Researcher: The target is a DUF302 domain-containing protein from Chloroflexota.

Target sequence: MSDSTVELRTLLHLPVESALQQVRAALHAEGFIIVADVDVQALLRQQLATQFYPYWLLGVCDGDLMYRMLEVDPRLGLYLPHTVVVHDTGEGIEVHIQDPGIVLTPAAPPELVAAVEAARARFGRVIAALGAVPT

Starting minibinder: SSDFLNLNFDEFGSSAPFLQAILNFLRTIYQVFADMLNDGDGDDGPYDPEGLRRFLRELEEKMDEVEERIEARQ

This is the structural model for those sequences.
Amino acid sequence: MSDSTVELRTLLHLPVESALQQVRAALHAEGFIIVADVDVQALLRQQLATQFYPYWLLGVCDGDLMYRMLEVDPRLGLYLPHTVVVHDTGEGIEVHIQDPGIVLTPAAPPELVAAVEAARARFGRVIAALGAVPT
Amino acid sequence: SSDFLNLNFDEFGSSAPFLQAILNFLRTIYQVFADMLNDGDGDDGPYDPEGLRRFLRELEEKMDEVEERIEARQ
């Protein structure tokens, strides 16, 4: 197992509201912008009369990565915003961050690759910060 | 108004690229739930079709608002 592998997922042992507060703080500390979010449990219960477990979708952007994606190809905007899922698994609250590398092709220019790698490293630090909560 | 959907216009999303990201987020949600209506043929499923139509209208209004903000910056 390589030490260089970036982890984009962690499990928290907190109530979902406390977990969300920590996720928002960790994203902000790394300079990410939360442009939108949805409480899927409330949406399904209130609008569709459907019971569901705690599940949140966060739309997240990094300004540098976003502009470099759109410079390369305006259609890469289909991959914006980046998604963070925060949901109850029954064993804890899982936080899962979409890998920004999904936008890379073999022909991707070096500056896009660098921006993706920097964003991935920052997302990895978000996950690491969440996992460092004392027991 | 909806407590389950939050859009960040006033702090971060005023530039055109961020507004477009918000619009994409809304469009994705819209498409998922609009497809649920295509499965309705008069049968009573587990969904509330009238609630779903109301929700989709609210999304359309939000998407229109975001589109107007994008146009106003051009």

Modeller: Nothing here was measured; all structures and changes in binding are computed predictions.

Researcher: What happens with the binder mutations Asn6 to Arg and Phe55 to Ile? Asn6 hydrogen-bonds to the target's Asp37, and Phe55 rests against its Leu43 and Gln47.

Modeller: Predicted binding is improved, and this variant becomes the parent sequence. Arg6 keeps the backbone bond to Asp37, whose negative charge may suit it, though the target's Arg24 is also close. Ile55 additionally reaches the target's Leu48. Either mutation could be responsible.

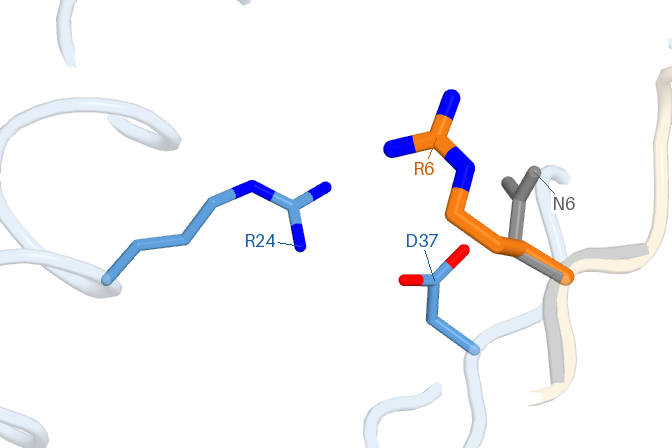
Asn6 to Arg near the target's Arg24 and Asp37, with the old side chain gray, the new one orange and target residues blue. Throughout, dashed lines are the polar contacts of just the one model drawn; the text counts only contacts that most of the models share.

Researcher: What about Phe12 to His, Phe18 to Glu, Ala21 to Val and Gly51 to Asp? On the target, Phe12 touches Ile33 and Val35, Phe18 touches Cys61 and Met66, Ala21 meets Leu80 and Pro81, and Gly51 grazes Gln47 and Leu48.

Modeller: The variant is predicted to bind far worse, with no reliable placement. Putting polar groups against nonpolar surface is a plausible cause.

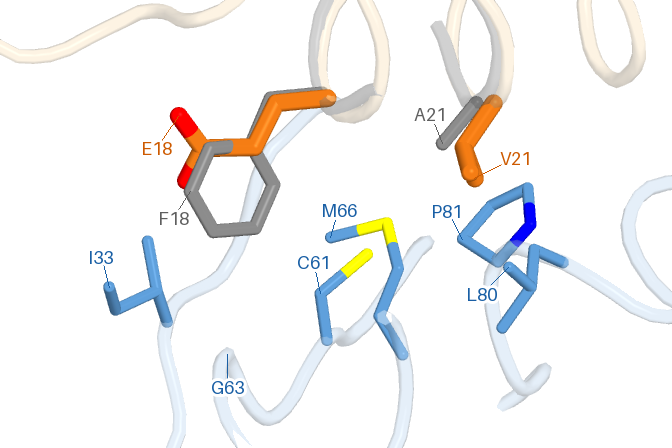
Ala21 to Val and Phe18 to Glu, overlaid on the parent's pose, near the target's Cys61, Met66, Leu80 and Pro81.

Researcher: And Asp3 to Asn, in a loop that brushes the target's Gln46?

Modeller: Predicted binding is essentially unchanged, so Asp3 stays. Asn makes the same faint contact, suggesting that the charge matters little.

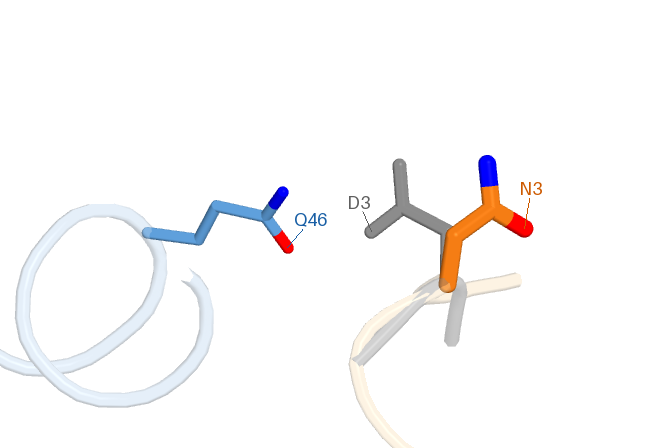
Asp3 to Asn beside the target's Gln46.

Researcher: Ala16, in the first helix, has no lasting target contact. What does Ala16 to Ser do?

Modeller: The mutation is computed to be neutral and is not kept. Serine finds no steady partner either.

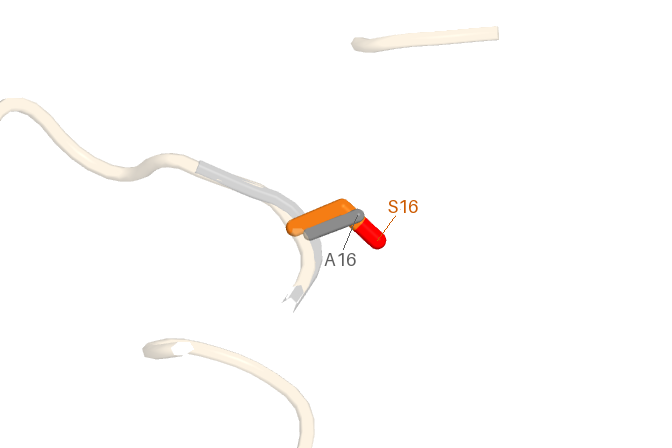
Ala16 to Ser, with no target residue near enough to draw.

Researcher: Consider Phe4 to Met, Asn8 to Arg, Phe18 to His and Phe33 to Lys. Phe4 lies against the target's Asp39, Ala42, Leu43 and Gln47, and Asn8 hydrogen-bonds to its Ile34 and Val35 backbone. Phe18 covers its Cys61 and Met66, and Phe33 its Leu43 and Leu44.

Modeller: This is expected to be a much weaker binder, and its position on the target is uncertain. It probably gives up too much hydrophobic packing at once.

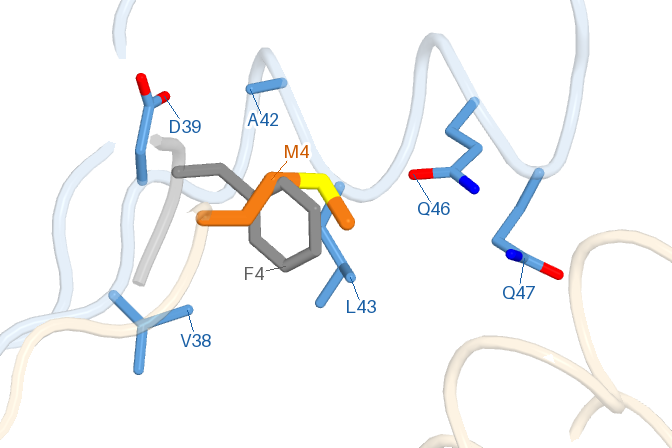
Phe4 to Met near the target's Asp39, Ala42, Leu43 and Gln47.

Researcher: How about Ile22 to Gly alone? Ile22 sits in the first helix, against the target's Val35.

Modeller: Predicted binding is reduced. Glycine hardly reaches Val35, and new hydrogen bonds elsewhere do not compensate. The likely costs are lost nonpolar contact and a more flexible helix.

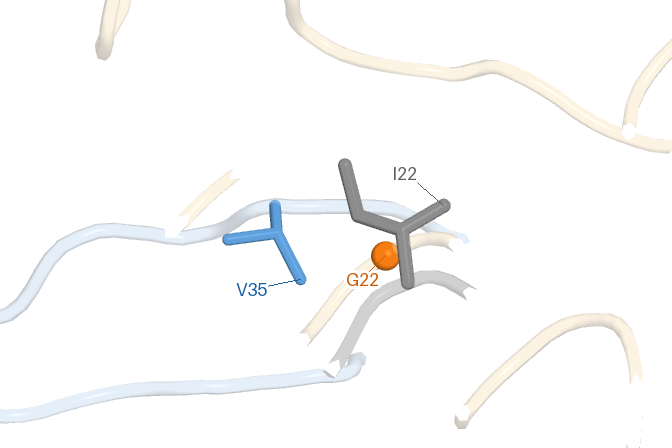
Ile22 to Gly beside the target's Val35.

Researcher: Take Phe4 to His, Glu11 to Asp, Ala21 to Leu and Glu58 to Ile. Phe4 and Ala21 have the contacts already described, while Glu11 skims the target's Ile33 and Glu58 its Gln47.

Modeller: The set is computed to be unfavorable. On the target, His4 gains a hydrogen bond to Gln46 but loses Gln47, Leu21 adds Cys61 and Met66, and Ile58 settles against Gln47. Asp11 has no steady partner. These contacts do not identify a cause.

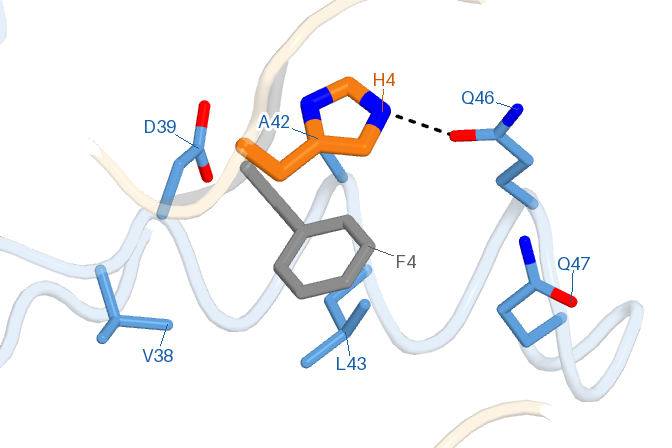
Phe4 to His near the target's Ala42, Leu43, Gln46 and Gln47.

Researcher: What of Arg6 to Glu, Glu11 to Asp, Phe33 to Met and Gly51 to Ile? Arg6 pairs with the target's Asp37 backbone and Phe33 contacts its Leu43 and Leu44; the others touch only lightly.

Modeller: Predicted binding is sharply reduced, and no dependable complex emerges. Repulsion between Glu6 and Asp37 is one possibility among several.

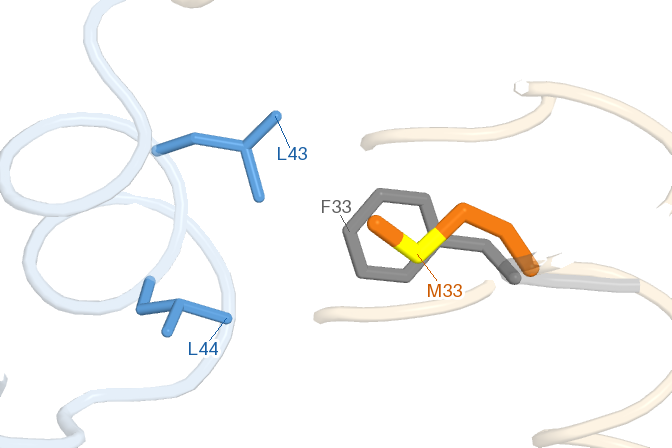
Phe33 to Met, overlaid on the parent's pose, near the target's Leu43 and Leu44.

Researcher: And Asn24 to Ser with Glu58 to Gln? Asn24 hydrogen-bonds to the backbone of the target's Gly77 and Leu80, while Glu58 is at the edge of its Gln47.

Modeller: The pair is predicted to bind worse. Gln58 gains a hydrogen bond to Gln47, but Ser24 holds only Leu80. Serine may be too short to bridge both backbone sites.

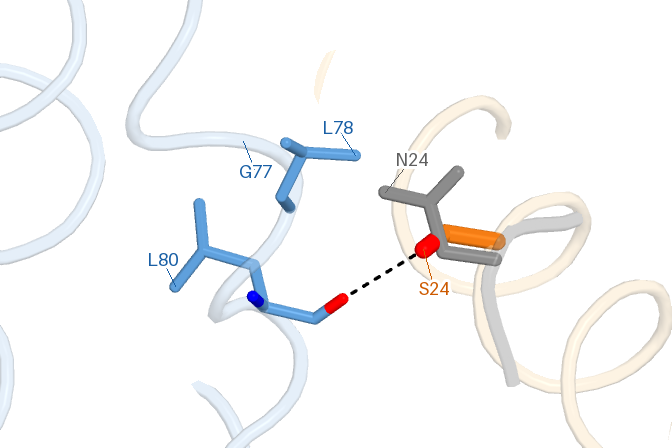
Asn24 to Ser near the target's Gly77, Leu78 and Leu80.

Researcher: Ile29 lightly touches the target's Val38, and Arg54 hydrogen-bonds to its Gln47, backbone included. What about Ile29 to Ser and Arg54 to Leu?

Modeller: Together they are computed to be strongly unfavorable, leaving no trustworthy pose. Leucine's side chain cannot make those bonds, and Ser29 might weaken the binder's own core.

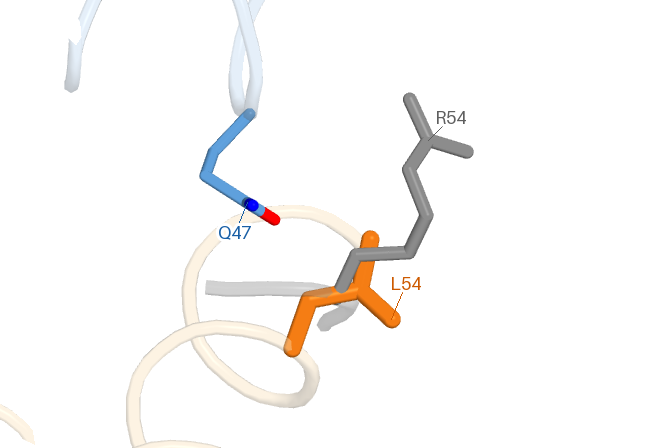
Arg54 to Leu beside the target's Gln47.

Researcher: What if Phe4 to Met and Arg6 to Glu are paired? Both old residues make backbone bonds, to the target's Asp39 and Asp37 respectively, and Phe4 also leans on its Leu43 helix.

Modeller: Expect a much weaker binder. The backbone bonds survive, but Glu6 places a negative charge beside Asp37, and Met4 trades side-chain contact with Asp39 and Gln47 for the target's Gln46. Repulsion and poorer packing may both contribute.

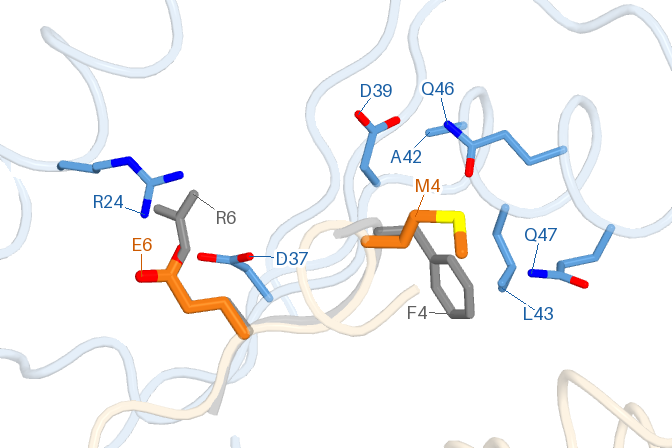
Phe4 to Met and Arg6 to Glu near the target's Arg24, Asp37, Asp39 and Leu43.

Researcher: Now Phe4 to Lys, Ile22 to Gln, Phe25 to Leu and Leu52 to Ile. On the target, Phe4 touches Ala42 and Leu43, Ile22 touches Val35, and Leu52 touches Leu48. Phe25 spreads across Ala36 to Val38, Leu57 to Gly59, and Pro81.

Modeller: Predicted binding is greatly reduced, without a convincing docked structure. Leucine probably covers less of that broad patch, while Lys4 and Gln22 bring polar groups to hydrophobic sites.

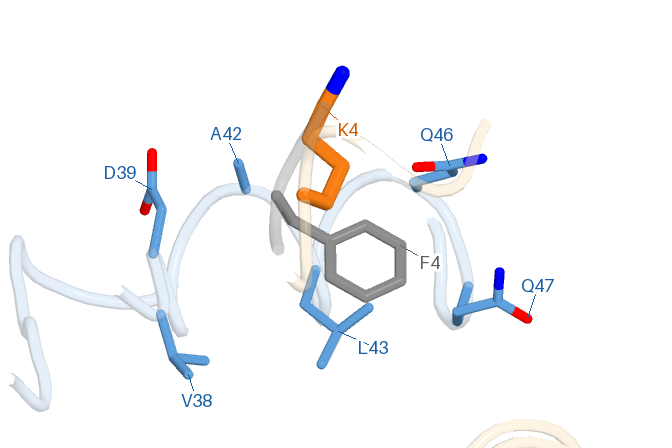
Phe4 to Lys near the target's Asp39, Ala42, Leu43 and Gln47.

Researcher: And Phe4 to Trp by itself, at that same site by the target's Asp39, Ala42, Leu43 and Gln47?

Modeller: This variant is predicted to bind better and becomes the parent sequence. Trp4 keeps the Asp39 backbone bond and rests on Ala42 and Leu43. It gains no new partner, so the contacts leave the improvement unexplained, though a larger ring may bury more surface.

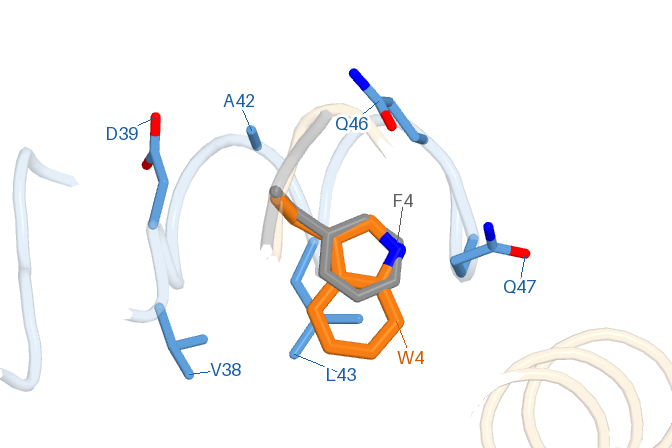
Phe4 to Trp near the target's Asp39, Ala42 and Leu43.

Researcher: What about Ser15 to Leu with Phe33 to Tyr? Ser15 grazes the target's Tyr67, and Phe33 contacts its Leu43.

Modeller: The combination is computed to be very unfavorable. Tyr33 still meets Leu43, and Leu15 has no steady partner. Such small contact changes do not account for the drop.

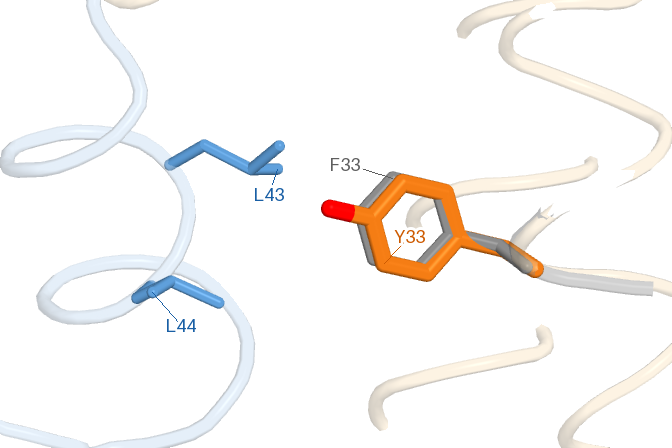
Phe33 to Tyr near the target's Leu43 and Leu44.

Researcher: Consider Phe12 to Met, Pro17 to Asp, Leu52 to Tyr and Arg54 to His. Their target partners are, respectively, Ile33 and Val35, Met66 and Tyr67, Leu48, and Gln47.

Modeller: It is expected to be a weaker binder. Met12 loses Ile33, Asp17 swaps Tyr67 for the target's Leu70, and Tyr52 keeps Leu48. His54 still bonds to Gln47 but misses its backbone. That shorter reach could hurt, as could a charge against nonpolar surface at position 17.

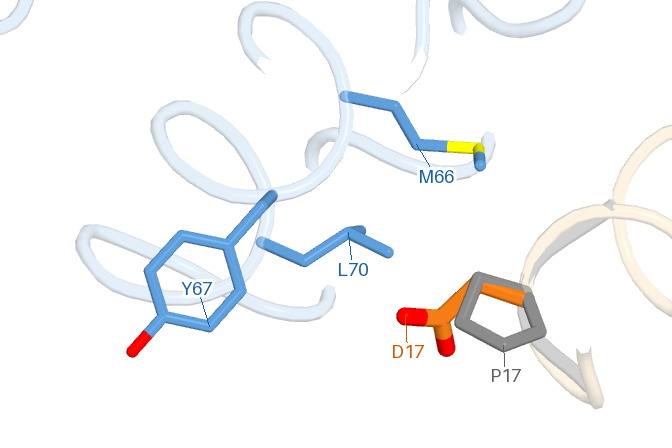
Pro17 to Asp near the target's Met66, Tyr67 and Leu70.

Researcher: And Ala21 to Phe with Asp48 to His? Ala21 nestles against the target's Leu80 and Pro81, and the binder's Asp48 just reaches the target's Leu48.

Modeller: The variant is predicted to bind much worse and cannot be placed reliably. Crowding at position 21 would fit the Val and Leu variants too, although each carried other mutations.

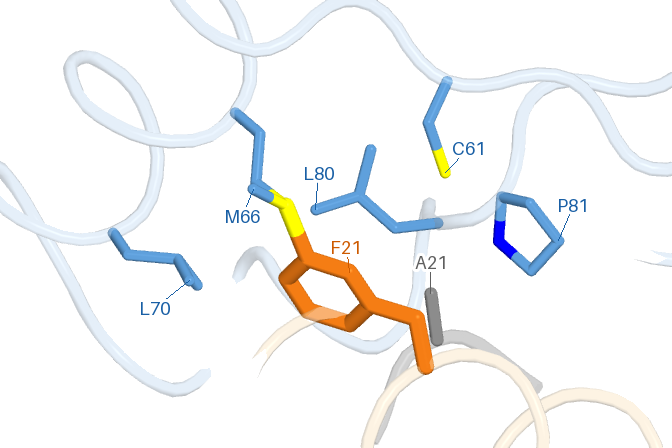
Ala21 to Phe near the target's Cys61, Met66, Leu80 and Pro81.

Researcher: What about Thr28 to Arg, Asp48 to Ser, Lys62 to Ala and Val66 to Thr? Only Asp48 touches the target with any consistency, faintly, at Leu48.

Modeller: Predicted binding is improved, and all four enter the parent sequence. From the first helix, Arg28 hydrogen-bonds to the backbone of the target's Leu78, Leu80 and Pro81, while the others gain no contacts. Arginine's long reach and donor groups suit backbone carbonyls, making it the likeliest contributor, though it is never tested alone.

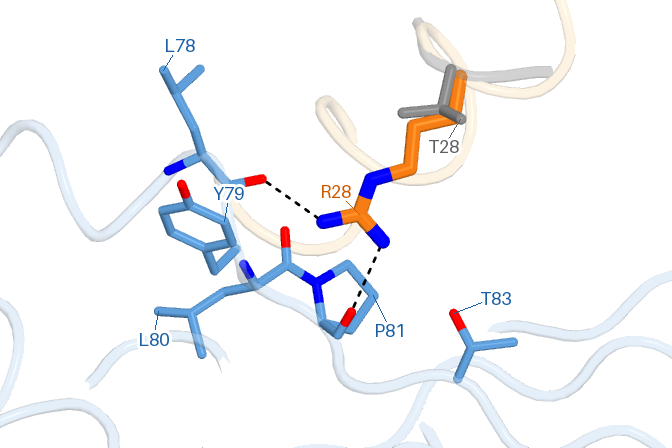
Thr28 to Arg near the target's Leu78, Tyr79, Leu80 and Pro81.

Researcher: And Asp3 to Ser with Ser14 to Gly? Asp3 brushes the target's Gln46, and Ser14 has no stable contact.

Modeller: Predicted binding is about the same, so neither is kept. Ser3 gains a hydrogen bond to Gln46, perhaps offset by looser packing at the binder's Arg6 and Arg54.

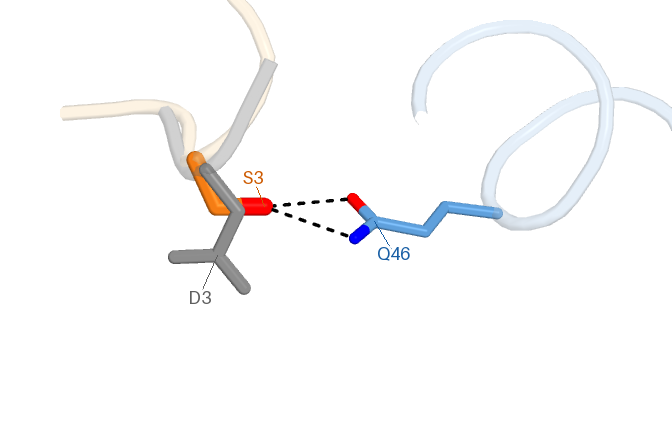
Asp3 to Ser beside the target's Gln46.

Researcher: Which design comes out best overall?

Modeller: The one carrying Trp4, Arg6, Arg28, Ser48, Ile55, Ala62 and Thr66. It is predicted to bind far better than the starting design, with a confidently modelled interface.

Its sequence is: SSDWLRLNFDEFGSSAPFLQAILNFLRRIYQVFADMLNDGDGDDGPYSPEGLRRILRELEEAMDETEERIEARQ

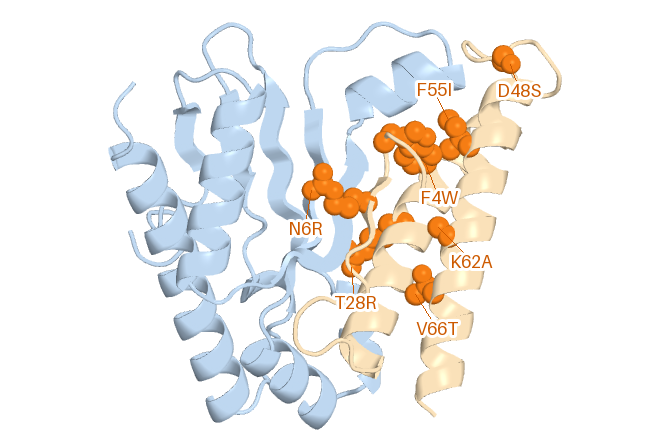
The final complex, with the target pale blue, the binder pale orange and side chains that differ from the start as orange spheres.

Researcher: What does this target want from a binder?

Modeller: The predictions favor backbone pairing of binder positions 4, 6 and 8 with the target's Asp39, Asp37 and Val35. Trp is the preferred side chain at 4, and Arg6 forms a salt bridge with Asp37 in the final model.

They also favor hydrophobic coverage: binder Pro17 and Phe18 on the target's Met66, Ile22 on its Val35, Phe25 across its strands, and Phe33, Leu52 and Ile55 around its Leu43 and Leu48. Polar side chains should be long enough to bond to target backbone, as Asn24 and Arg28 do along the Gly77 to Pro81 stretch and Arg54 does at Gln47. Binder positions 3, 14 and 16 appear tolerant.

The predictions argue against glycine at binder position 22, an acid at 6, bulk at 21 and polar replacements for the interface phenylalanines. Only the glycine was tested alone, so the other cautions are less certain.